Mutations in a minibinder designed against a Bacillota nitroreductase family protein

The target is a nitroreductase family protein from Bacillota.

Target sequence: SAKLLLVYLADCHKWYEAYKDIDLNPRQPELGDFLLAVDDALIASENAVIAAQSLGIGSCYIGDVMENREEISKLLHLPDYVFPAALLVFGYPTTQQQKRQKPQRANLKDIVFENSYHDMNAQEREAMLETFYNRKYNSSFAHEMNRSVKAYLKHYEKKDG

Starting binder sequence: FFFFSIIVLMSDDDSDEPLRRFLAAASNMDNESLAEMLEEIRRLREEEGMTQEEAIEEALERFGDDGSVATILER

This is the structural model for those sequences.
């Protein structure tokens, strides 16, 4: 089936050159400018994802954009100050893809804080991780796995390469 | 907001031209304008019987490359 691939770019190059053309004497783009450009590119890409979904068109963010940044830049002939921020593939999902279970999302209480940041204590962080692992295993398994949450945490804390 | 650009790549199908323009337009819209375009597409499809492609093309004429939402509300 046909697929569309859109590459969203954090683009400070065109603005920097445009400001130079009209003698605004801009300073070179810096990290803060780049982060704002990445923000804009990602916001734009998510608007496209939601818009596509409203039409029954699926999408998938292609992973490892940062790991493949240099190669992508060469392939697309990107000038300095242009950075690939997101790659999206759009297409119609198959019936089998429509039936797949979606990945688990974090509990809202673990990502949404009222008025100020809530710095979790160790017990709250353990509960967050326990909820994640309990959802991954069925309920008949959860009773035996209460003791294993700490084992999972120790496994990840002292991970061997 | 001109801090981003989009490169459109595809396998080789020009029948996707309305969709490409739609996705590019949606990417360049604020949330309120996007919601208005999507509702117009829904209306054209469900209330006027247009195909999805027809509704997209009609909506792009109103919300299109310039994104001038104000002129759409004259009626």
């Amino acid at each position: 089936s046909a697929k569309l691939l859109l590459v969203y770019l954090a683009d400070c190059h065109k603005w920097y050159e445009a400001y130079k053309d009209i003698d605004l004497n801009p300073r070179q783009p810096e990290l803060g400018d780049f982060l704002l450009a990445v923000d804009d590119a990602l916001i734009a890409s998510e608007n496209a994802v939601i818009a596509a979904q409203s039409l029954g068109i699926g999408s998938c963010y292609i992973g490892d954009v940062m790991e493949n940044r240099e190669e992508i830049s060469k392939l697309l002939h990107l000038p300095d100050y242009v950075f690939p921020a997101a790659l999206l593939v759009f297409g119609y999902p198959t019936t089998q893809q429509q039936k797949r279970q979606k990945p688990q999302r974090a509990n809202l209480k673990d990502i949404v804080f009222e008025n100020s940041y809530h710095d979790m204590n160790a017990q709250e962080r353990e509960a967050m991780l326990e909820t994640f692992y309990n959802r991954k295993y069925n309920s008949s398994f959860a009773h035996e796995m209460n003791r294993s949450v700490k084992a999972y945490l120790k496994h990840y804390e002292k991970k061997d390469g | 907001f001109f801090f981003f650009s989009i490169i459109v790549l595809m396998s080789d199908d020009d029948s996707d031209e309305p969709l490409r323009r739609f996705l590019a337009a949606a990417s360049n819209m604020d949330n309120e304008s996007l919601a208005e375009m999507l509702e117009e597409i829904r209306r054209l499809r469900e209330e006027e019987g247009m195909t999805q492609e027809e509704a997209i093309e009609e909506a792009l004429e109103r919300f299109g490359d310039d994104g001038s939402v104000a002129t759409i509300l004259e009626r």

All structures and outcomes described here are computational predictions, and none has been tested experimentally.

Introducing L19Y/F22D into the starting binder is expected to reduce affinity sharply. In the parent's first helix, Leu19 rests against target Leu4 and Ile57, and Phe22 against target Ala51 and Leu55. The candidate cannot be placed on the target with confidence, so its contacts are unknown. A charge and a bulky, more polar ring may suit this nonpolar patch poorly, and the parent is retained.

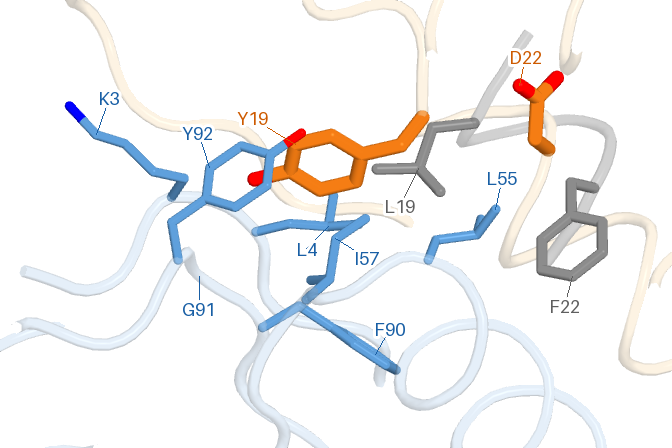
L19Y/F22D near target Leu4, Leu55 and Ile57, with old side chains in gray, new ones in orange and target residues in blue. The close-ups each come from a single predicted structure, whose polar contacts are dashed; a bond that most other predictions lack is treated as absent in the text.

F2N/F22L is expected to enhance affinity. In the binder's N-terminal loop, Asn2 replaces phenylalanine's packing on target Lys14 and Trp15 with a backbone hydrogen bond to Trp15. Leu22 gives up target Ala51 but stays on Leu55, while binder Leu23 gains target Ala48 and binder Leu38 gains target Ile50. A smaller, still hydrophobic residue at 22 may let the helices settle closer, although either mutation could be responsible. This candidate becomes the parent.

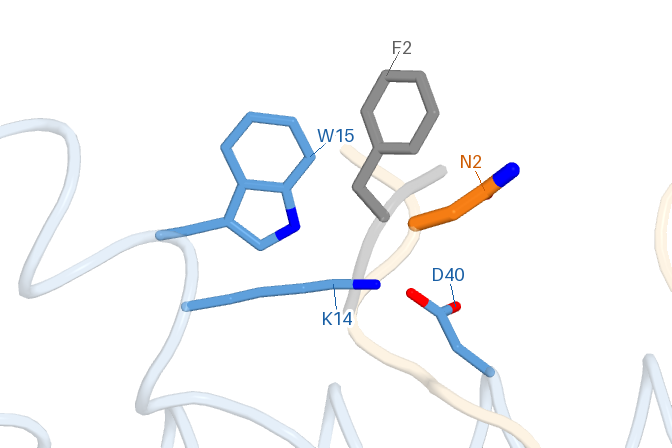
F2N beside target Lys14, Trp15 and Asp40.

L9F/D12A is expected to leave affinity about the same. Phe9 preserves the binder strand's backbone pairing with target Leu5 and extends its packing to target Val7 and Leu76, without evident benefit. Binder loop position 12 makes no stable contact as either residue. Neither mutation is kept.

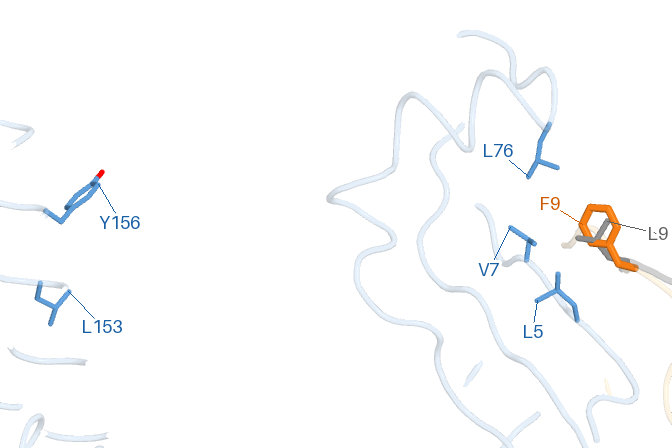
L9F among target Leu5, Val7 and Leu76.

Little change in affinity is expected from D12A/N31R. Ala12 again makes no lasting contact. In the binder's second helix, Asn31 only grazes target Asn47, whereas the longer arginine hydrogen-bonds to it and lies against target Ile50. The cost of ordering a flexible side chain may offset these gains, and the parent stands.

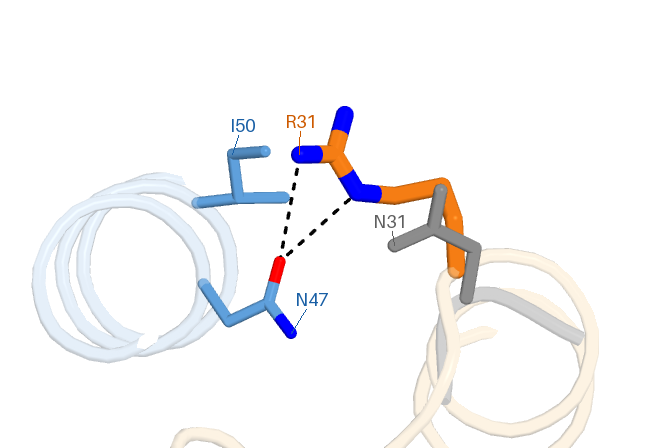
N31R with target Asn47 and Ile50.

S5A/L23N is expected to hurt binding severely. Ala5 keeps the strand's backbone pairing with target Leu9 but lacks the hydroxyl that bonds to target Asp11 and Lys14. Asn23 loses target Ala52 and puts an amide against target Leu6, Ala48 and Phe90, whose side chains offer it no conventional hydrogen bond. Either change could be costly, and both are discarded.

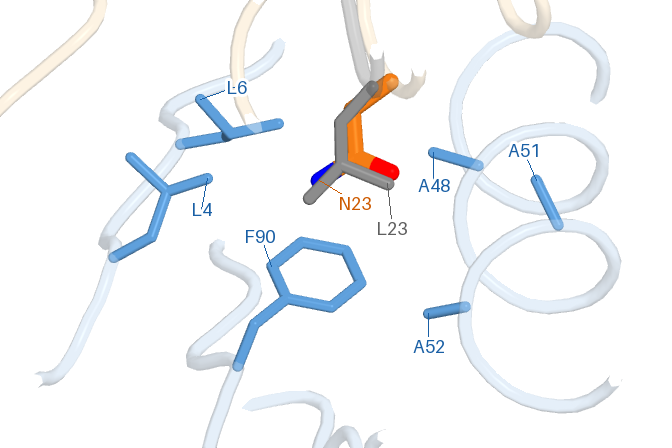
L23N among target Leu6, Ala48, Ala52 and Phe90.

For F4L/L34S, a reduction in affinity is expected. On the binder strand, Leu4 retains the backbone bond to target Lys14 and packing on target Ala41 and Ala44, but no longer reaches Asp40 as the ring does. Ser34, in the second helix, loses leucine's contacts with target Asn47 and Ile50. Both changes probably leave less surface buried, and the parent is unchanged.

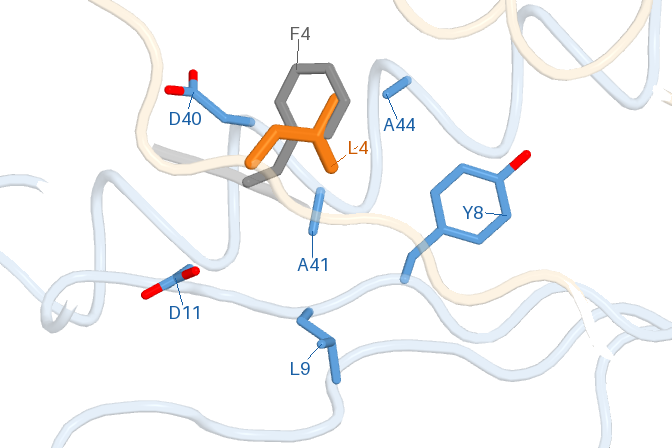
F4L beside target Asp40, Ala41 and Ala44.

F4L/L23F is expected to hurt binding. Binder Leu4 again misses target Asp40. Phe23 trades target Leu6 and Ala48 for Leu4, Ala51 and Ile57, while binder Leu19 and Leu22 lose target Leu4 and Leu55, respectively. The larger ring may crowd its neighbors, but the accompanying F4L could also explain the decline. The candidate is set aside.

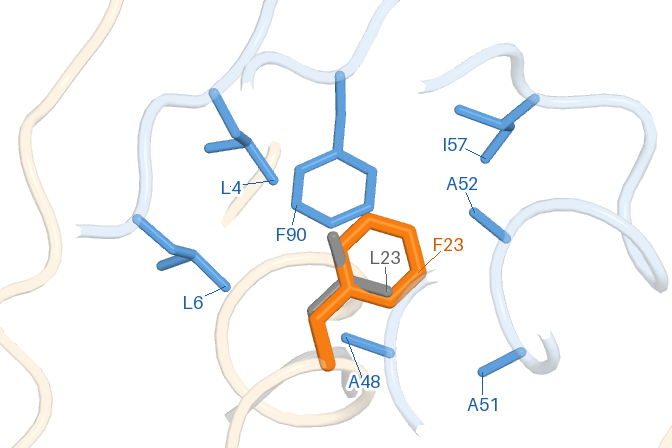
L23F among target Leu4, Ala51, Ala52, Ile57 and Phe90.

With D16L/R20A, affinity is expected to rise. In the binder's first helix, Asp16 merely brushes target Lys3, whereas leucine packs against target Ala2, Lys3 and Leu4. Ala20 maintains arginine's contact with target Leu4. Binder Met10 now meets that leucine too, and binder Ser11 forms a backbone hydrogen bond with target Lys3. Replacing charges with nonpolar groups here plausibly helps the strand pairing extend, though the mutations' shares cannot be separated. The candidate becomes the new parent.

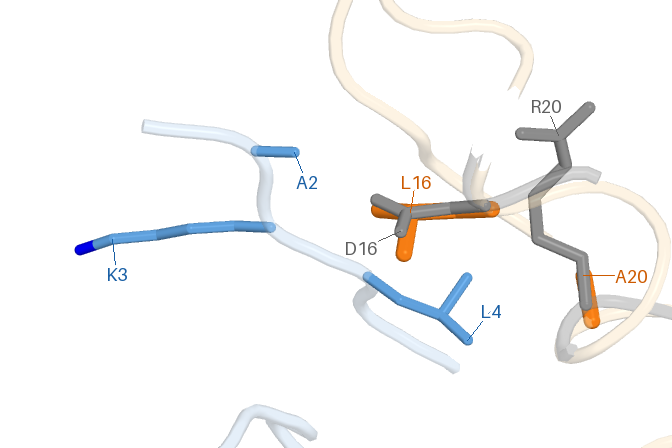
D16L/R20A beside target Ala2, Lys3 and Leu4.

A24V/I56L is expected to have little effect on affinity. Binder Val24 just reaches target Leu6, where alanine has no stable contact, and Leu56 in the third helix packs more fully on target Leu55 than isoleucine does. Binder Ile41 also gains Leu55, but binder Leu38 loses target Ile50. These shifts may balance out, and the parent is retained.

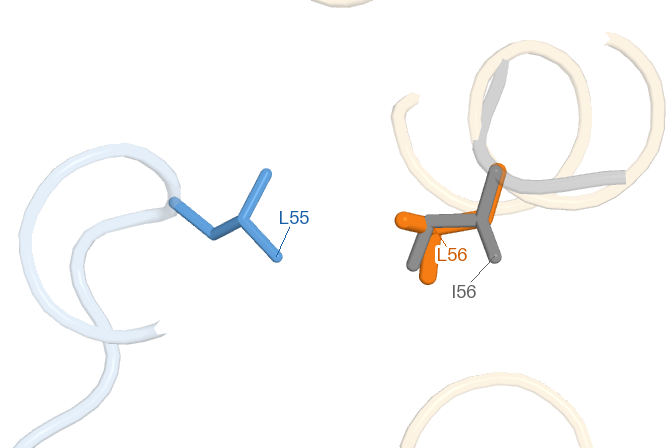
I56L next to target Leu55.

F3M/M10A is expected to neither help nor hurt. Binder Met3 reproduces phenylalanine's backbone bonds to target Asp11 and Asp40 and its packing on Trp15, Ala37 and Asp40, and adds target Leu36. At the strand's end, Ala10 only skims target Leu4, on which methionine packs. A flexible hydrophobic chain seems able to replace the ring at 3, but neither mutation is adopted.

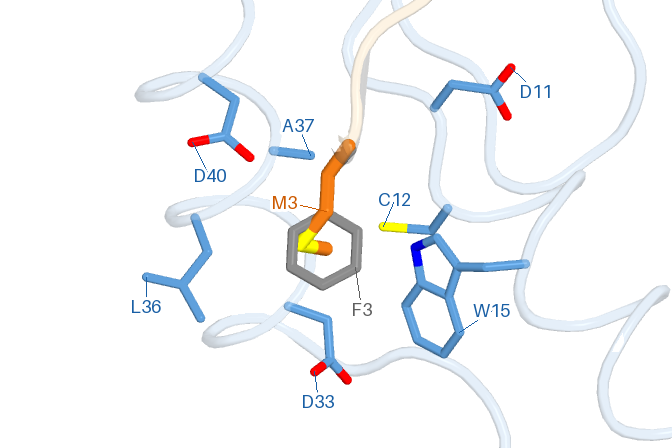
F3M among target Trp15, Leu36, Ala37 and Asp40.

Affinity is expected to fall with I6Y/V8I. On the binder strand, Tyr6 keeps target Tyr8 but loses target Leu6, while Ile8 contacts Leu6 as valine does. Binder Leu16 also slips off target Leu4, and binder Leu23 off target Ala51. The extra bulk may disturb how strand and helix fit together on the target, and the parent stays.

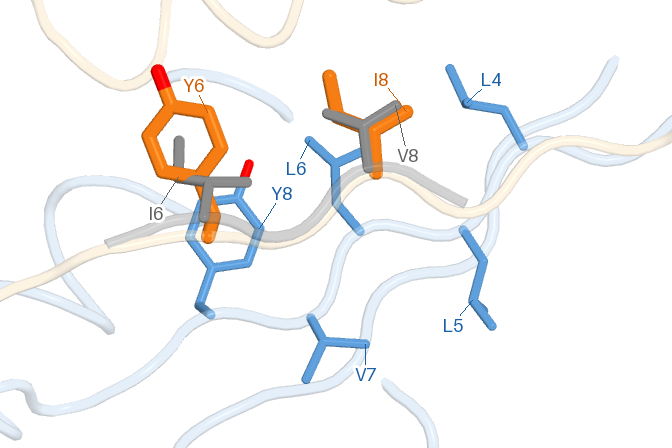
I6Y/V8I opposite target Leu6 and Tyr8.

D13V/L38G is expected to make no appreciable difference to affinity. Binder loop residue 13 loses a marginal contact with target Ala2. Gly38 abandons leucine's packing on target Ile50 and Ala51, while binder Leu34 picks up Ile50 and binder Ile41 meets target Ser54. This may compensate, but other packing is lost too, so the contacts do not fully explain the tolerance. The mutations are not carried forward.

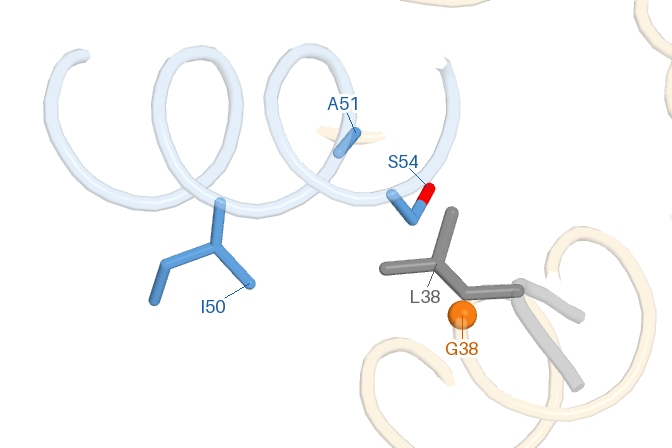
L38G near target Ile50, Ala51 and Ser54.

N2D/L9M is expected to leave affinity essentially unchanged. Binder Asp2 keeps the backbone bond to target Trp15, which needs no particular side chain. Met9 remains paired with target Leu5 and adds packing on Leu5 and Leu76. As with phenylalanine, extra contact from this position brings no evident gain, and the parent stands.

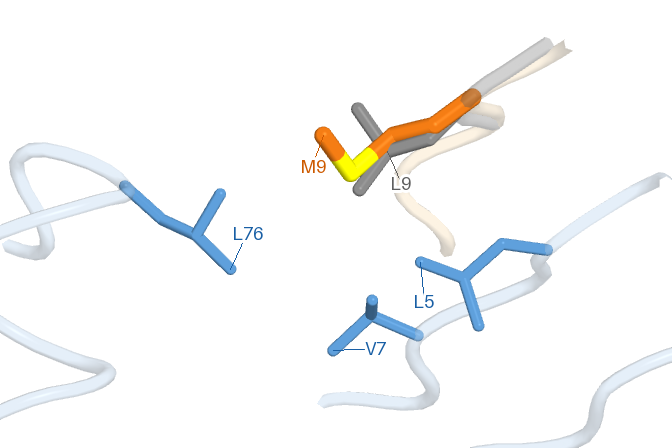
L9M among target Leu5, Val7 and Leu76.

L16K/I41R is expected to reduce affinity. Binder Lys16 holds only target Ala2, losing Lys3 and Leu4, and its charge may be unwelcome near that target lysine. Arg41, in the second helix, bonds to the backbone of target Ser54 and packs on Leu55, which isoleucine hardly reaches, but binder Leu22 and Leu38 lose target Leu55 and Ile50, respectively. The new bond apparently cannot repay the lost packing, and the candidate is dropped.

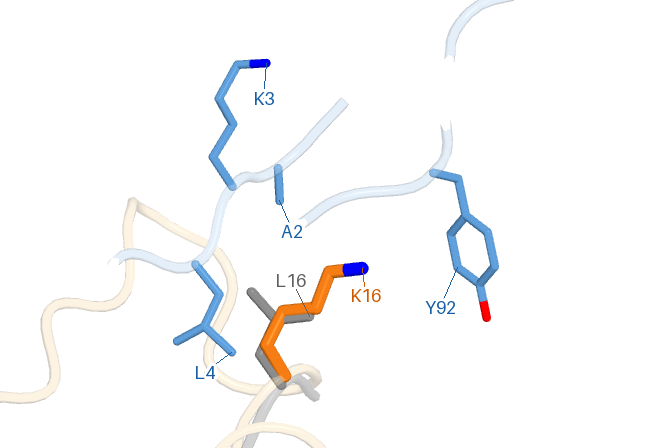
L16K beside target Ala2, Lys3 and Leu4.

The pair F4Y/I7P is expected to hurt binding. Binder Tyr4 keeps phenylalanine's contacts, its hydroxyl gaining no bond to the target, and binder Phe3 loses its backbone bond to target Asp40. Pro7 still has a backbone bond with target Val7 and packs on target Leu9 and Leu76. Because proline lacks an amide hydrogen, it may nonetheless weaken the strand pairing, though the contacts do not settle the cause. The parent is kept.

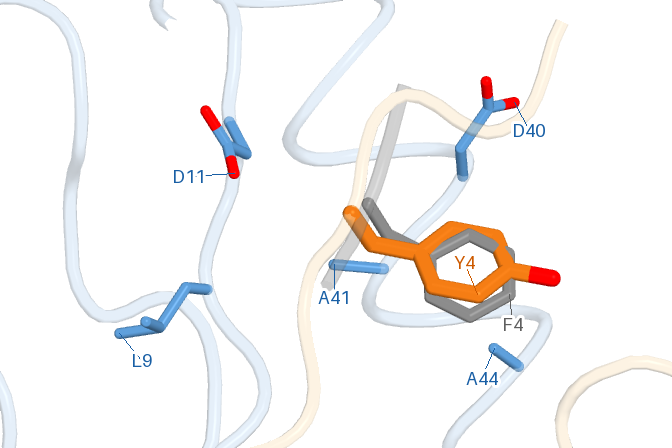
F4Y beside target Asp40, Ala41 and Ala44.

A large loss of affinity is expected from S27M/Q52M. In the binder's first helix, Met27 adds packing on target Ala48 but forfeits serine's hydrogen bonds to target Tyr8 and the Ala44 backbone. In the third helix, Met52 still touches target Leu55 but loses glutamine's bonds to its backbone and to target Tyr92. Binder Ala26 also loses its backbone bond to target Asn47. Nonpolar contact seems a poor substitute for these polar anchors, and neither mutation is kept.

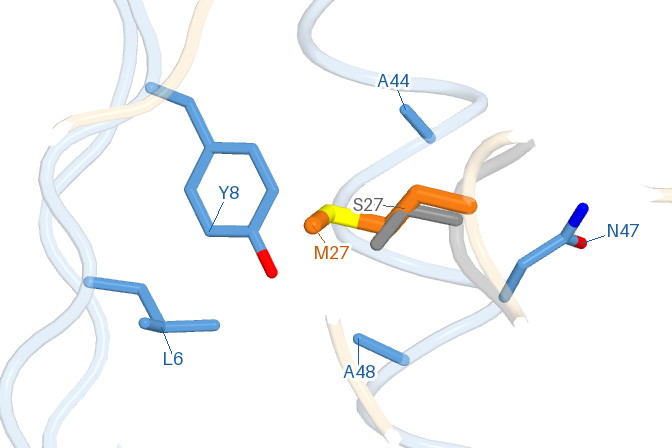
S27M among target Tyr8, Ala44, Asn47 and Ala48.

The best design overall carries F2N/D16L/R20A/F22L. It has a confidently modelled interface and is expected to bind more tightly than the starting binder.

Final binder sequence: FNFFSIIVLMSDDDSLEPLARLLAAASNMDNESLAEMLEEIRRLREEEGMTQEEAIEEALERFGDDGSVATILER

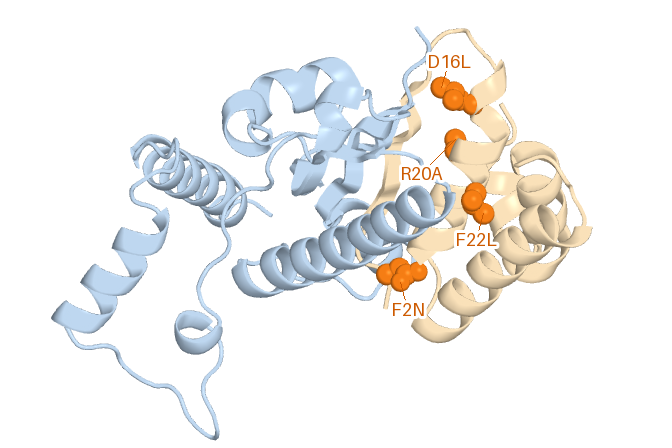
The final complex, with the target in pale blue, the binder in pale orange and side chains that differ from the start as orange spheres.

The predictions favor a binder whose residues 3 to 11 pair through the backbone with target Lys3 to Asp11, with a helix covering the adjacent nonpolar surface. Because mutations come in pairs, individual preferences remain inferences. Along the binder strand, the favored pattern is phenylalanine at 4 over target Asp40, Ala41 and Ala44, and compact branched residues at 6 to 8. In the binder helix, it is leucine at 16, 19, 22 and 23, facing target Leu4, Leu55, Ile57 and Phe90, with alanine sufficient at 20. Binder Ser5, Ser27 and Gln52 appear best left polar, bonding respectively to target Asp11 and Lys14, Tyr8 and Ala44, and Leu55 and Tyr92. Binder positions 3, 9, 12, 13, 31 and 38 seem more permissive. The predictions disfavor charged or polar groups on the nonpolar patch, added bulk at 6 or 23, proline within the strand, and trading hydrogen-bonding anchors for hydrophobic contact.